Engineer: The target is an acyl carrier protein from Algoriphagus: MDDTVQTTKEKILETIIGILKKQKRFKDFEITGKTHLDRDLKMNAVEIAKFARGMEVSFGIQITSNTMVFLRDMESLVFYIDTQIFKKITQV

The starting binder is a nanobody: DVQLVESGGGLVQPGGSLRLSCAASGDTSGILVMGWYRQAPGKQRELVATISWSGNTKYADSVKGRFTISRDNAKNTVYLQMNSLRPEDTAVYYCNAVSLVSIPLLFDYWGQGTLVTVSS

A model of the two together, with the target as the first chain:
């Protein structure tokens, strides 16, 4: 395998960063797995809702407003998305 | 494309053990889940075990406590340790990988299968 092959975690992370950056305010932000939606990006409820809907469409999963309150950084969203896809694939 | 190569199948006596391996190659960066399915003669293919890159697992009830799935994410390889084998475990075992090909598309890749025969 080529050393430049991106890990699955990083592929999910880059995907959700791309979704977020479709909103103009975030286009030029430097966003990493450690970035917090509230503390670092100061996202309002409308921006959070747009981000959640983008992730739902992109991954074919459901993300409630309660989920977005609980999961406040990019890395925690990555693990949540992984878990939801696993449940969907395995129907658990 | 992702290619899956199984190994480790063979003939074993009841009560014995085998370890199956499945190595993924090609564009492996999007693989979310790998696992094993089996198909015995005259039966439908059934789930045996799956594992996500983050360690979530699922097992068929018929193999719980006897089979263990594990994954080496650095090698994109999944292993199935099969202990206390029984004649009813006889089947062709297929490796499966589920990958993000193009969002939102998930695509299944399958290996060629490896035969496990449990017989006296």

Where do they meet?

Analyst: On a mostly helical site. Binder CDR1 lies near target Q6, T8 and I85, CDR2 covers F79, D82, F86 and T90, and CDR3 reaches K11, S58, F59 and I89. Numbering is sequential along each chain, with no antibody scheme. All structures and binding effects here are computed, and none is measured.

Engineer: Taking the best design so far as the parent, what does N56->L/P104->G do?

Analyst: It ranks higher and becomes the parent. In CDR2, L56 keeps the asparagine's contact with target F86 and adds T83, plausibly a better match for that nonpolar surface. In CDR3, proline only grazes target V57 and S58, while glycine, which has a backbone NH, hydrogen-bonds to the S58 backbone. Either edit could be responsible.

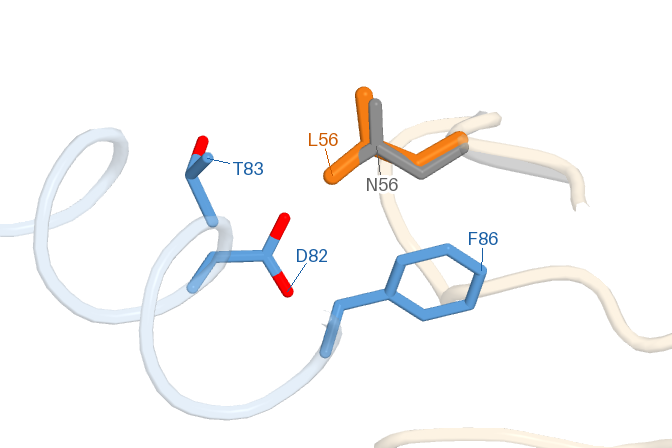
N56->L beside target D82, T83 and F86, with the old side chain gray, the new one orange and target residues blue. These views use one predicted model apiece and draw its polar contacts as dashes; the discussion ignores those that don't recur across predictions.

Engineer: What about V101->G in CDR3?

Analyst: This is a better predicted binder, so the edit stays. Valine has no lasting target contact, and glycine just brushes target K11. Neighbouring binder L100 gains contact with target K11 and I12, although G104 loses its backbone bond. Glycine may let the loop settle differently.

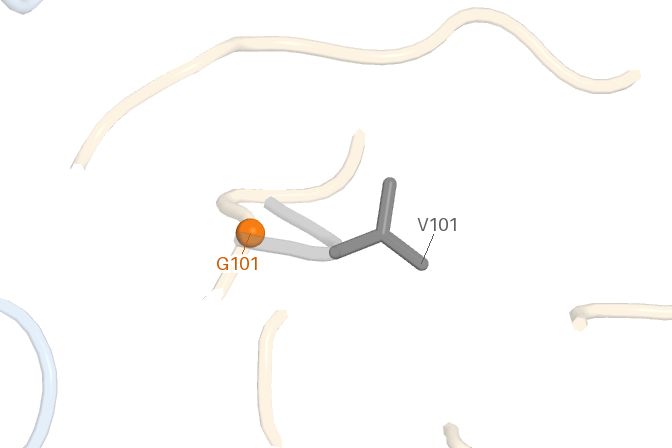
V101->G, with no target residue near enough to draw.

Engineer: And S54->L in CDR2?

Analyst: It ranks lower, and serine stays. Both side chains touch target F79, but serine hydrogen-bonds to D82, whereas leucine merely rests against it. Replacing a carboxylate's polar partner with hydrocarbon is the likely cost.

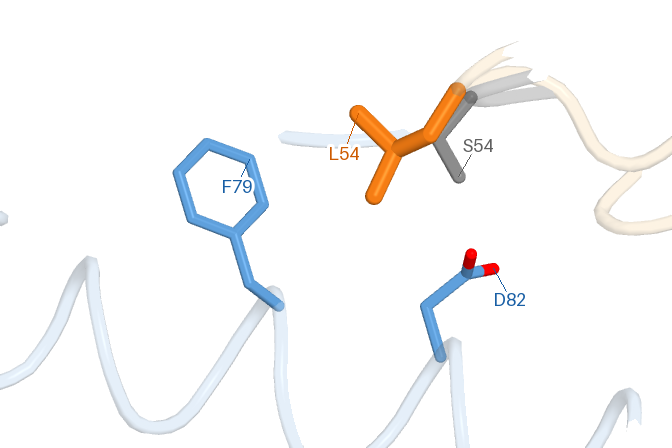
S54->L with target F79 and D82.

Engineer: What happens next door with W53->F?

Analyst: The variant is a poorer predicted binder and is dropped. Tryptophan spans target V5, T8, K9, I12, V78 and F79 and hydrogen-bonds to D82. Phenylalanine, smaller and without a ring NH, loses V78, F79 and that bond, which may explain the decline.

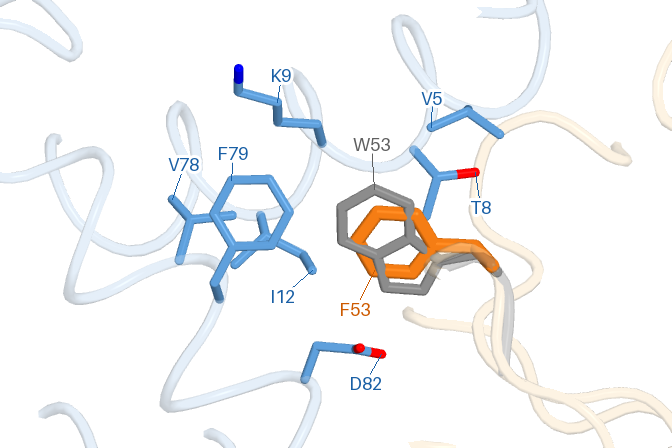
W53->F among target V5, T8, K9, I12, V78, F79 and D82.

Engineer: How does L56->P/K58->V fare in CDR2?

Analyst: Far below the parent, with no reliable placement on the target. In the parent, L56 lies against target T83 and F86, and K58 against F86 and T90. Shorter side chains could uncover that surface, and proline could distort the loop, but the effects can't be separated.

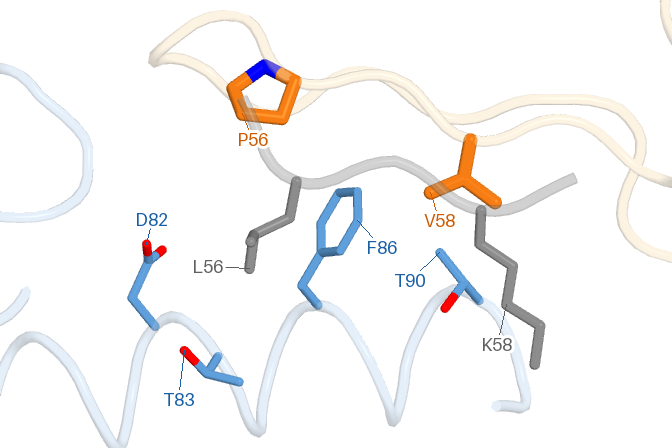
L56->P/K58->V near target D82, T83, F86 and T90.

Engineer: What about T57->L/L100->I?

Analyst: It ranks about level, so the parent stands. CDR2 position 57 skims target F86 either way. In CDR3, I100 keeps target K11 and F59 but loses I12 and the backbone bond to K11. New hydrogen bonds from CDR1 to target T8 and K11 may compensate.

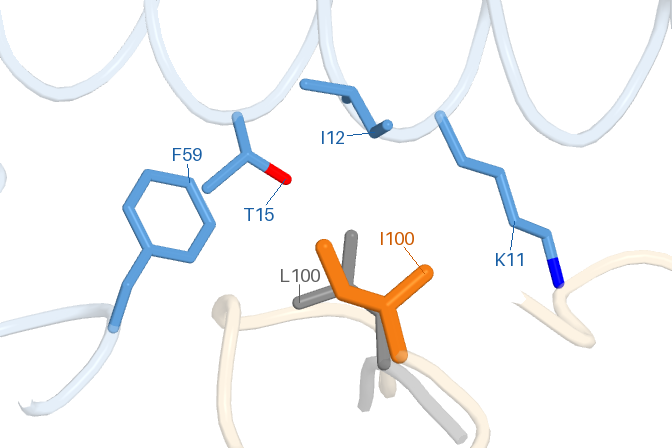
L100->I with target K11, I12, T15 and F59.

Engineer: And T57->I alone?

Analyst: That gives a better predicted binder and a new parent. Isoleucine, like threonine, makes only glancing contact with target F86, so the contacts don't explain the gain.

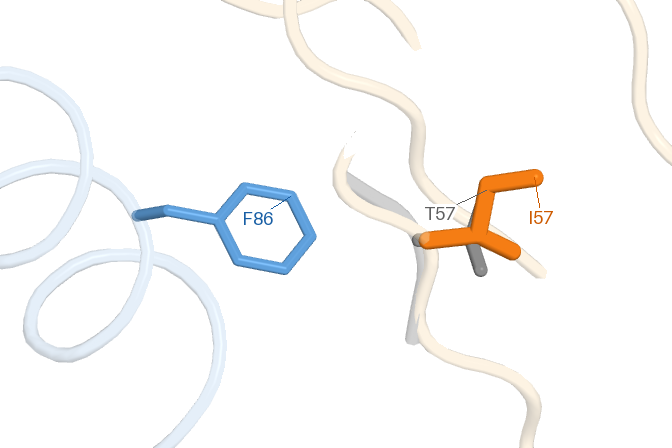
T57->I beside target F86.

Engineer: What does W53->F do on this parent?

Analyst: It ranks lower, and tryptophan stays. Phenylalanine picks up target V5 but again gives up V78, F79 and the hydrogen bond to D82.

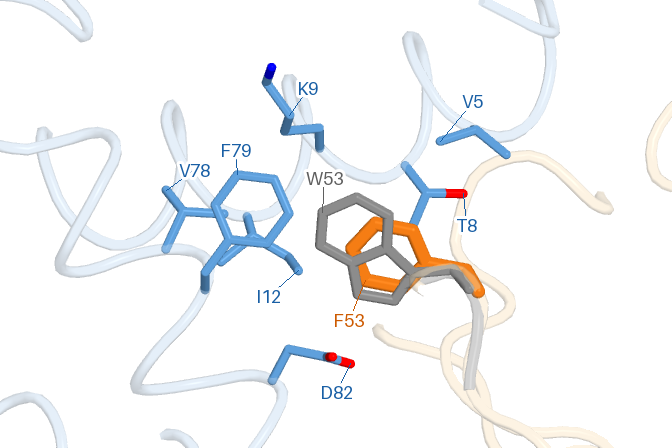
W53->F with target V5, T8, K9, I12, V78, F79 and D82.

Engineer: And S54->L on the same parent?

Analyst: A much poorer predicted binder, also discarded. Leucine again touches target F79 and D82 without serine's hydrogen bond. The repeat suggests that D82 needs a polar neighbour here, though it doesn't explain the larger drop.

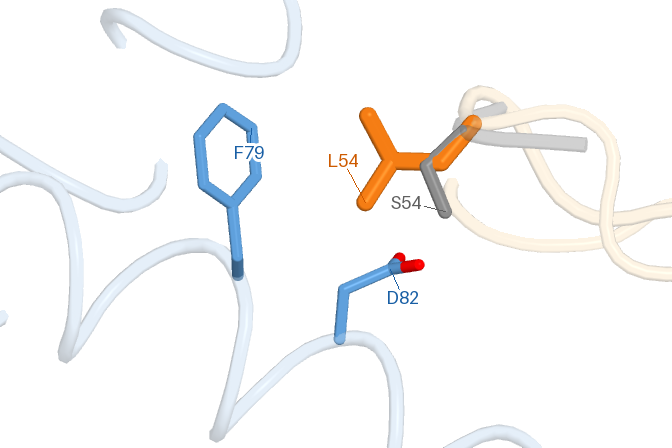
S54->L against target F79 and D82.

Engineer: What comes of L32->I/I57->V/L100->R, which alters each CDR?

Analyst: It ranks far lower, and its binding position is uncertain. The parent's L32 meets target I12 and I85, I57 grazes F86, and L100 meets K11, I12 and F59. Arginine would bring positive charge to a largely nonpolar spot beside a lysine, a possible but unisolated cause. None of these edits is kept.

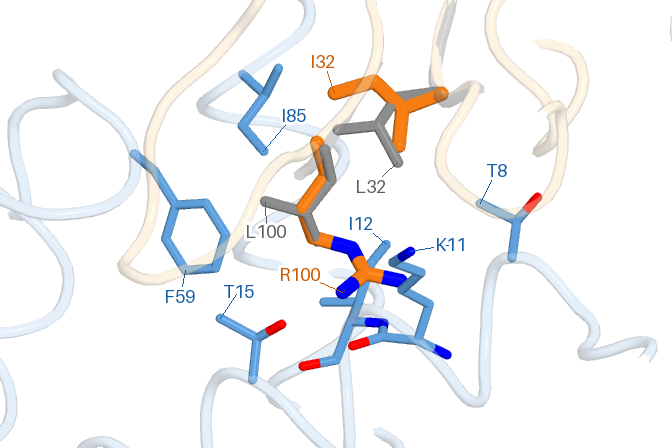
L32->I and L100->R, overlaid on the parent's pose, with target T8, K11, I12, T15, F59 and I85.

Engineer: How about G30->F/K58->R?

Analyst: The pair falls far below the parent. In CDR1, F30 presses against target K11, which glycine hardly reaches. R58 keeps lysine's contacts with target F86 and T90 and adds a hydrogen bond to T90. These added contacts don't account for the loss.

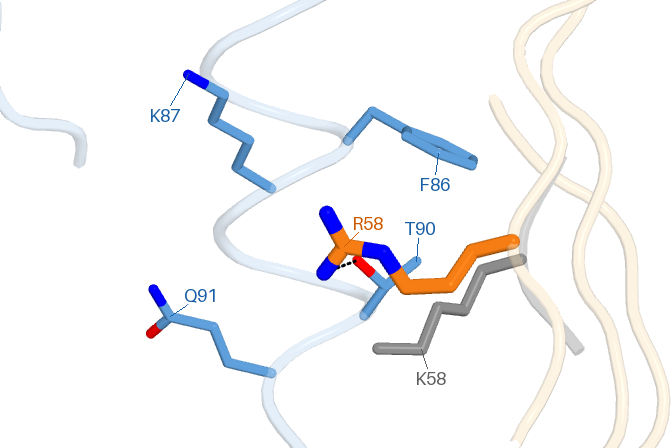
K58->R near target F86, K87, T90 and Q91.

Engineer: And L32->V/L56->N?

Analyst: This is a far poorer predicted binder, so both leucines stay. V32 keeps target I12 but trades I85 for T8, while N56 keeps F86 and loses T83. Reduced nonpolar coverage at either position could be responsible.

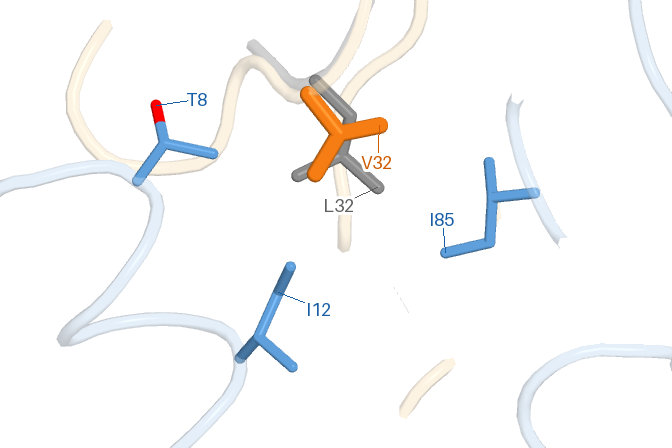
L32->V with target T8, I12 and I85.

Engineer: What does L56->A do by itself?

Analyst: It ranks far lower and is set aside, with no convincing arrangement of the complex. This isolates position 56: a methyl group probably cannot replace leucine's coverage of target T83 and F86.

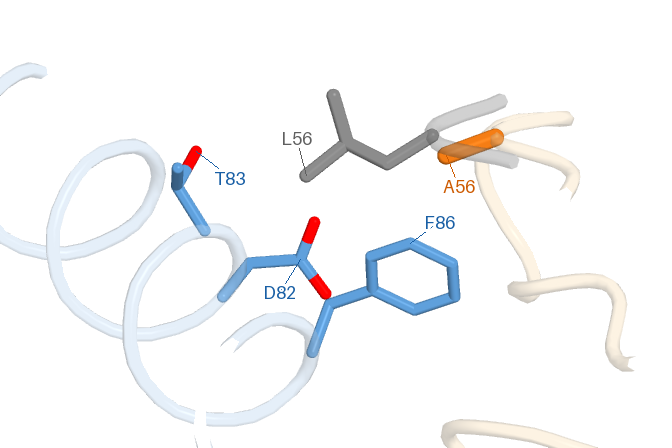
L56->A beside target D82, T83 and F86.

Engineer: What about L106->Y in CDR3?

Analyst: The ranking is essentially unchanged, and the parent stands. Leucine rests on target F59, while tyrosine hydrogen-bonds to its backbone and reaches I85 and K88. Binder L32 and L100 both lose target I12, perhaps cancelling the benefit.

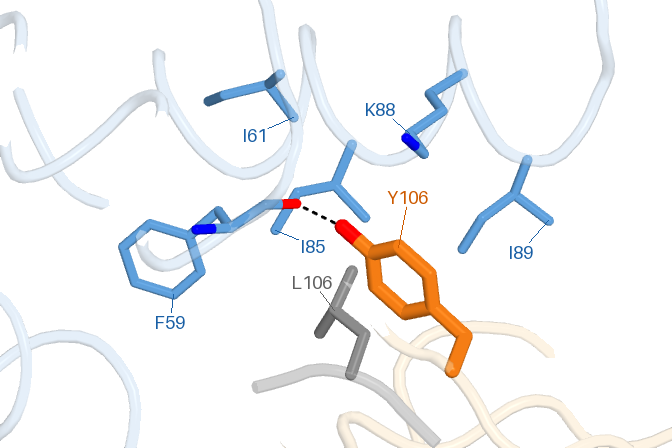
L106->Y among target F59, I61, I85, K88 and I89.

Engineer: And S52->I in CDR2?

Analyst: It is a much poorer predicted binder, with no dependable pose, and is rejected. Serine sits against target F86, close to D82, where a branched, nonpolar side chain may not fit.

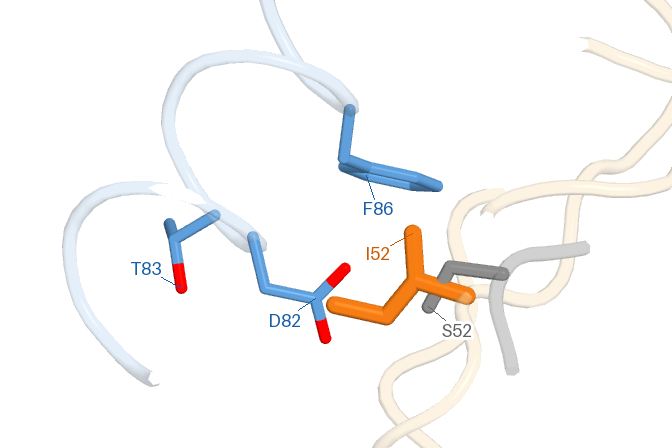
S52->I near target D82, T83 and F86.

Engineer: How about S52->N?

Analyst: That ranks lower, so serine stays. Asparagine keeps target F86 and even adds a hydrogen bond to D82. Since both replacements are larger than serine, limited room seems the likelier constraint.

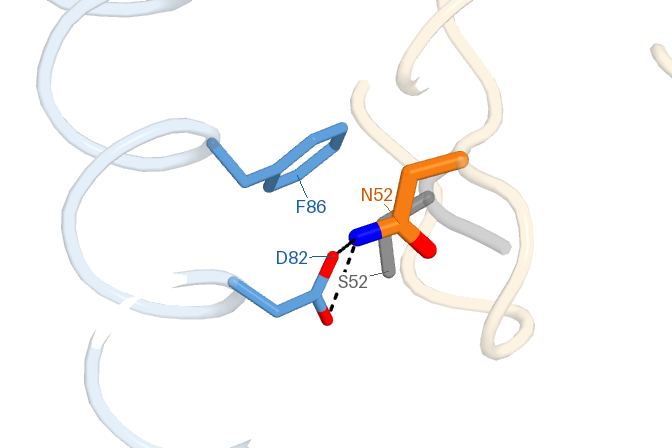
S52->N with target D82 and F86.

Engineer: What does G30->S do in CDR1?

Analyst: It yields a better predicted binder and carries forward. Where glycine only brushes target K11, serine hydrogen-bonds to it, and binder D27 gains a salt bridge to the same lysine. A small polar group appears to suit that charged side chain.

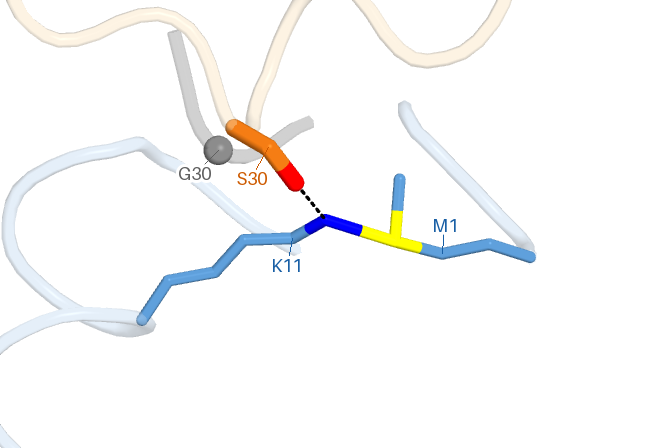
G30->S with target M1 and K11.

Engineer: And S30->K/L56->R?

Analyst: The variant ranks far lower, can't be placed with confidence and is dropped. Lysine would put a like charge where serine bonds to target K11, and arginine would replace leucine's nonpolar contact with F86. Either could be harmful.

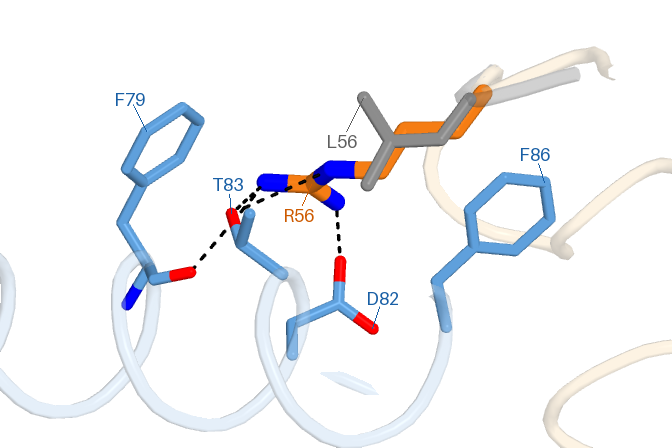
L56->R near target F79, D82, T83 and F86.

Engineer: What about W53->F/L105->T/L106->Y?

Analyst: It ranks higher and becomes the parent. F53 loses target F79 and the D82 hydrogen bond but gains V78. In CDR3, L105 grazes target V57 and S58, whereas T105 makes no persistent contact. Y106 keeps target F59, bonds to its backbone and adds K88. Binder T28 and I31 gain backbone bonds to target T8, while D27 loses its salt bridge.

On earlier parents, W53->F alone ranks lower and L106->Y alone is level. L105->T is never tested alone, so the gain could come from it, the combination or the changed parent.

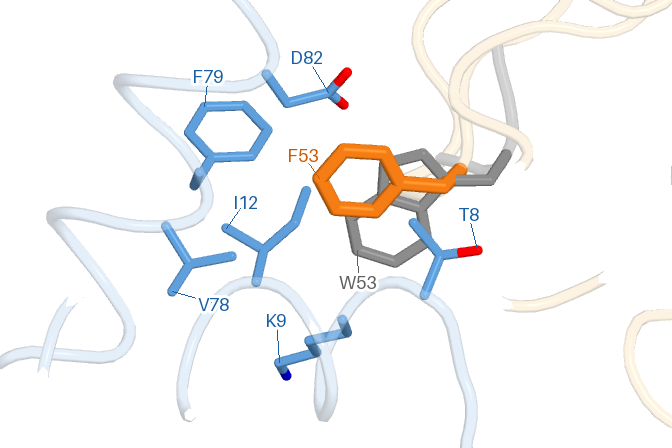
W53->F with target T8, K9, I12, V78, F79 and D82.

Engineer: Which design is best overall?

Analyst: That one, which ranks far above the start and has a confidently predicted interface. It carries G30->S/W53->F/N56->L/T57->I/V101->G/P104->G/L105->T/L106->Y.

Its sequence is: DVQLVESGGGLVQPGGSLRLSCAASGDTSSILVMGWYRQAPGKQRELVATISFSGLIKYADSVKGRFTISRDNAKNTVYLQMNSLRPEDTAVYYCNAVSLGSIGTYFDYWGQGTLVTVSS

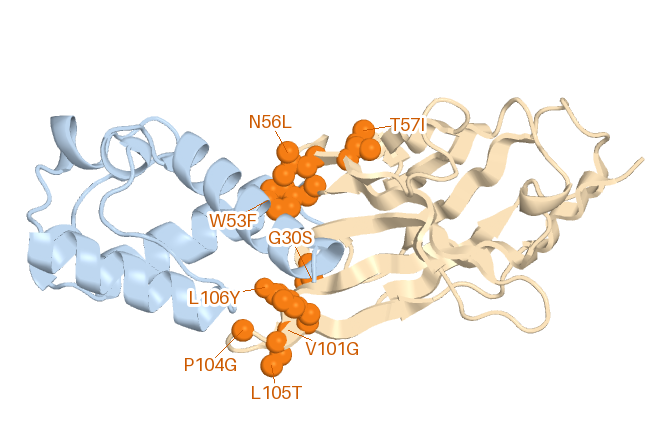
The final complex, with the target pale blue, the binder pale orange and side chains that differ from the start as orange spheres.

Engineer: What does this target want from a binder?

Analyst: The predictions favor a CDR2 fitted closely to the target helix bearing D82 and F86. That means small serines at binder 52 and 54 to hydrogen-bond with D82, leucine at 56 over T83 and F86, and lysine at 58 reaching T90. Binder 53 carries an aromatic ring against target T8, K9 and I12, with tryptophan preferred when only that position changes. Isoleucine is favored at 57, for unclear reasons.

In CDR1, they favor serine at 30 for target K11, backbone bonds to T8, and leucine at 32 against I85. In CDR3, they favor glycine at 101 and keep a nonpolar side chain at 100 against target F59. G104 and Y106 bond to the target backbone from V57 to F59, though neither shows a benefit alone.

They disfavor larger side chains at binder 52, leucine at 54 and alanine at 56. Positive charge at 30, 56 or 100 also looks risky, although that evidence comes only from combined edits.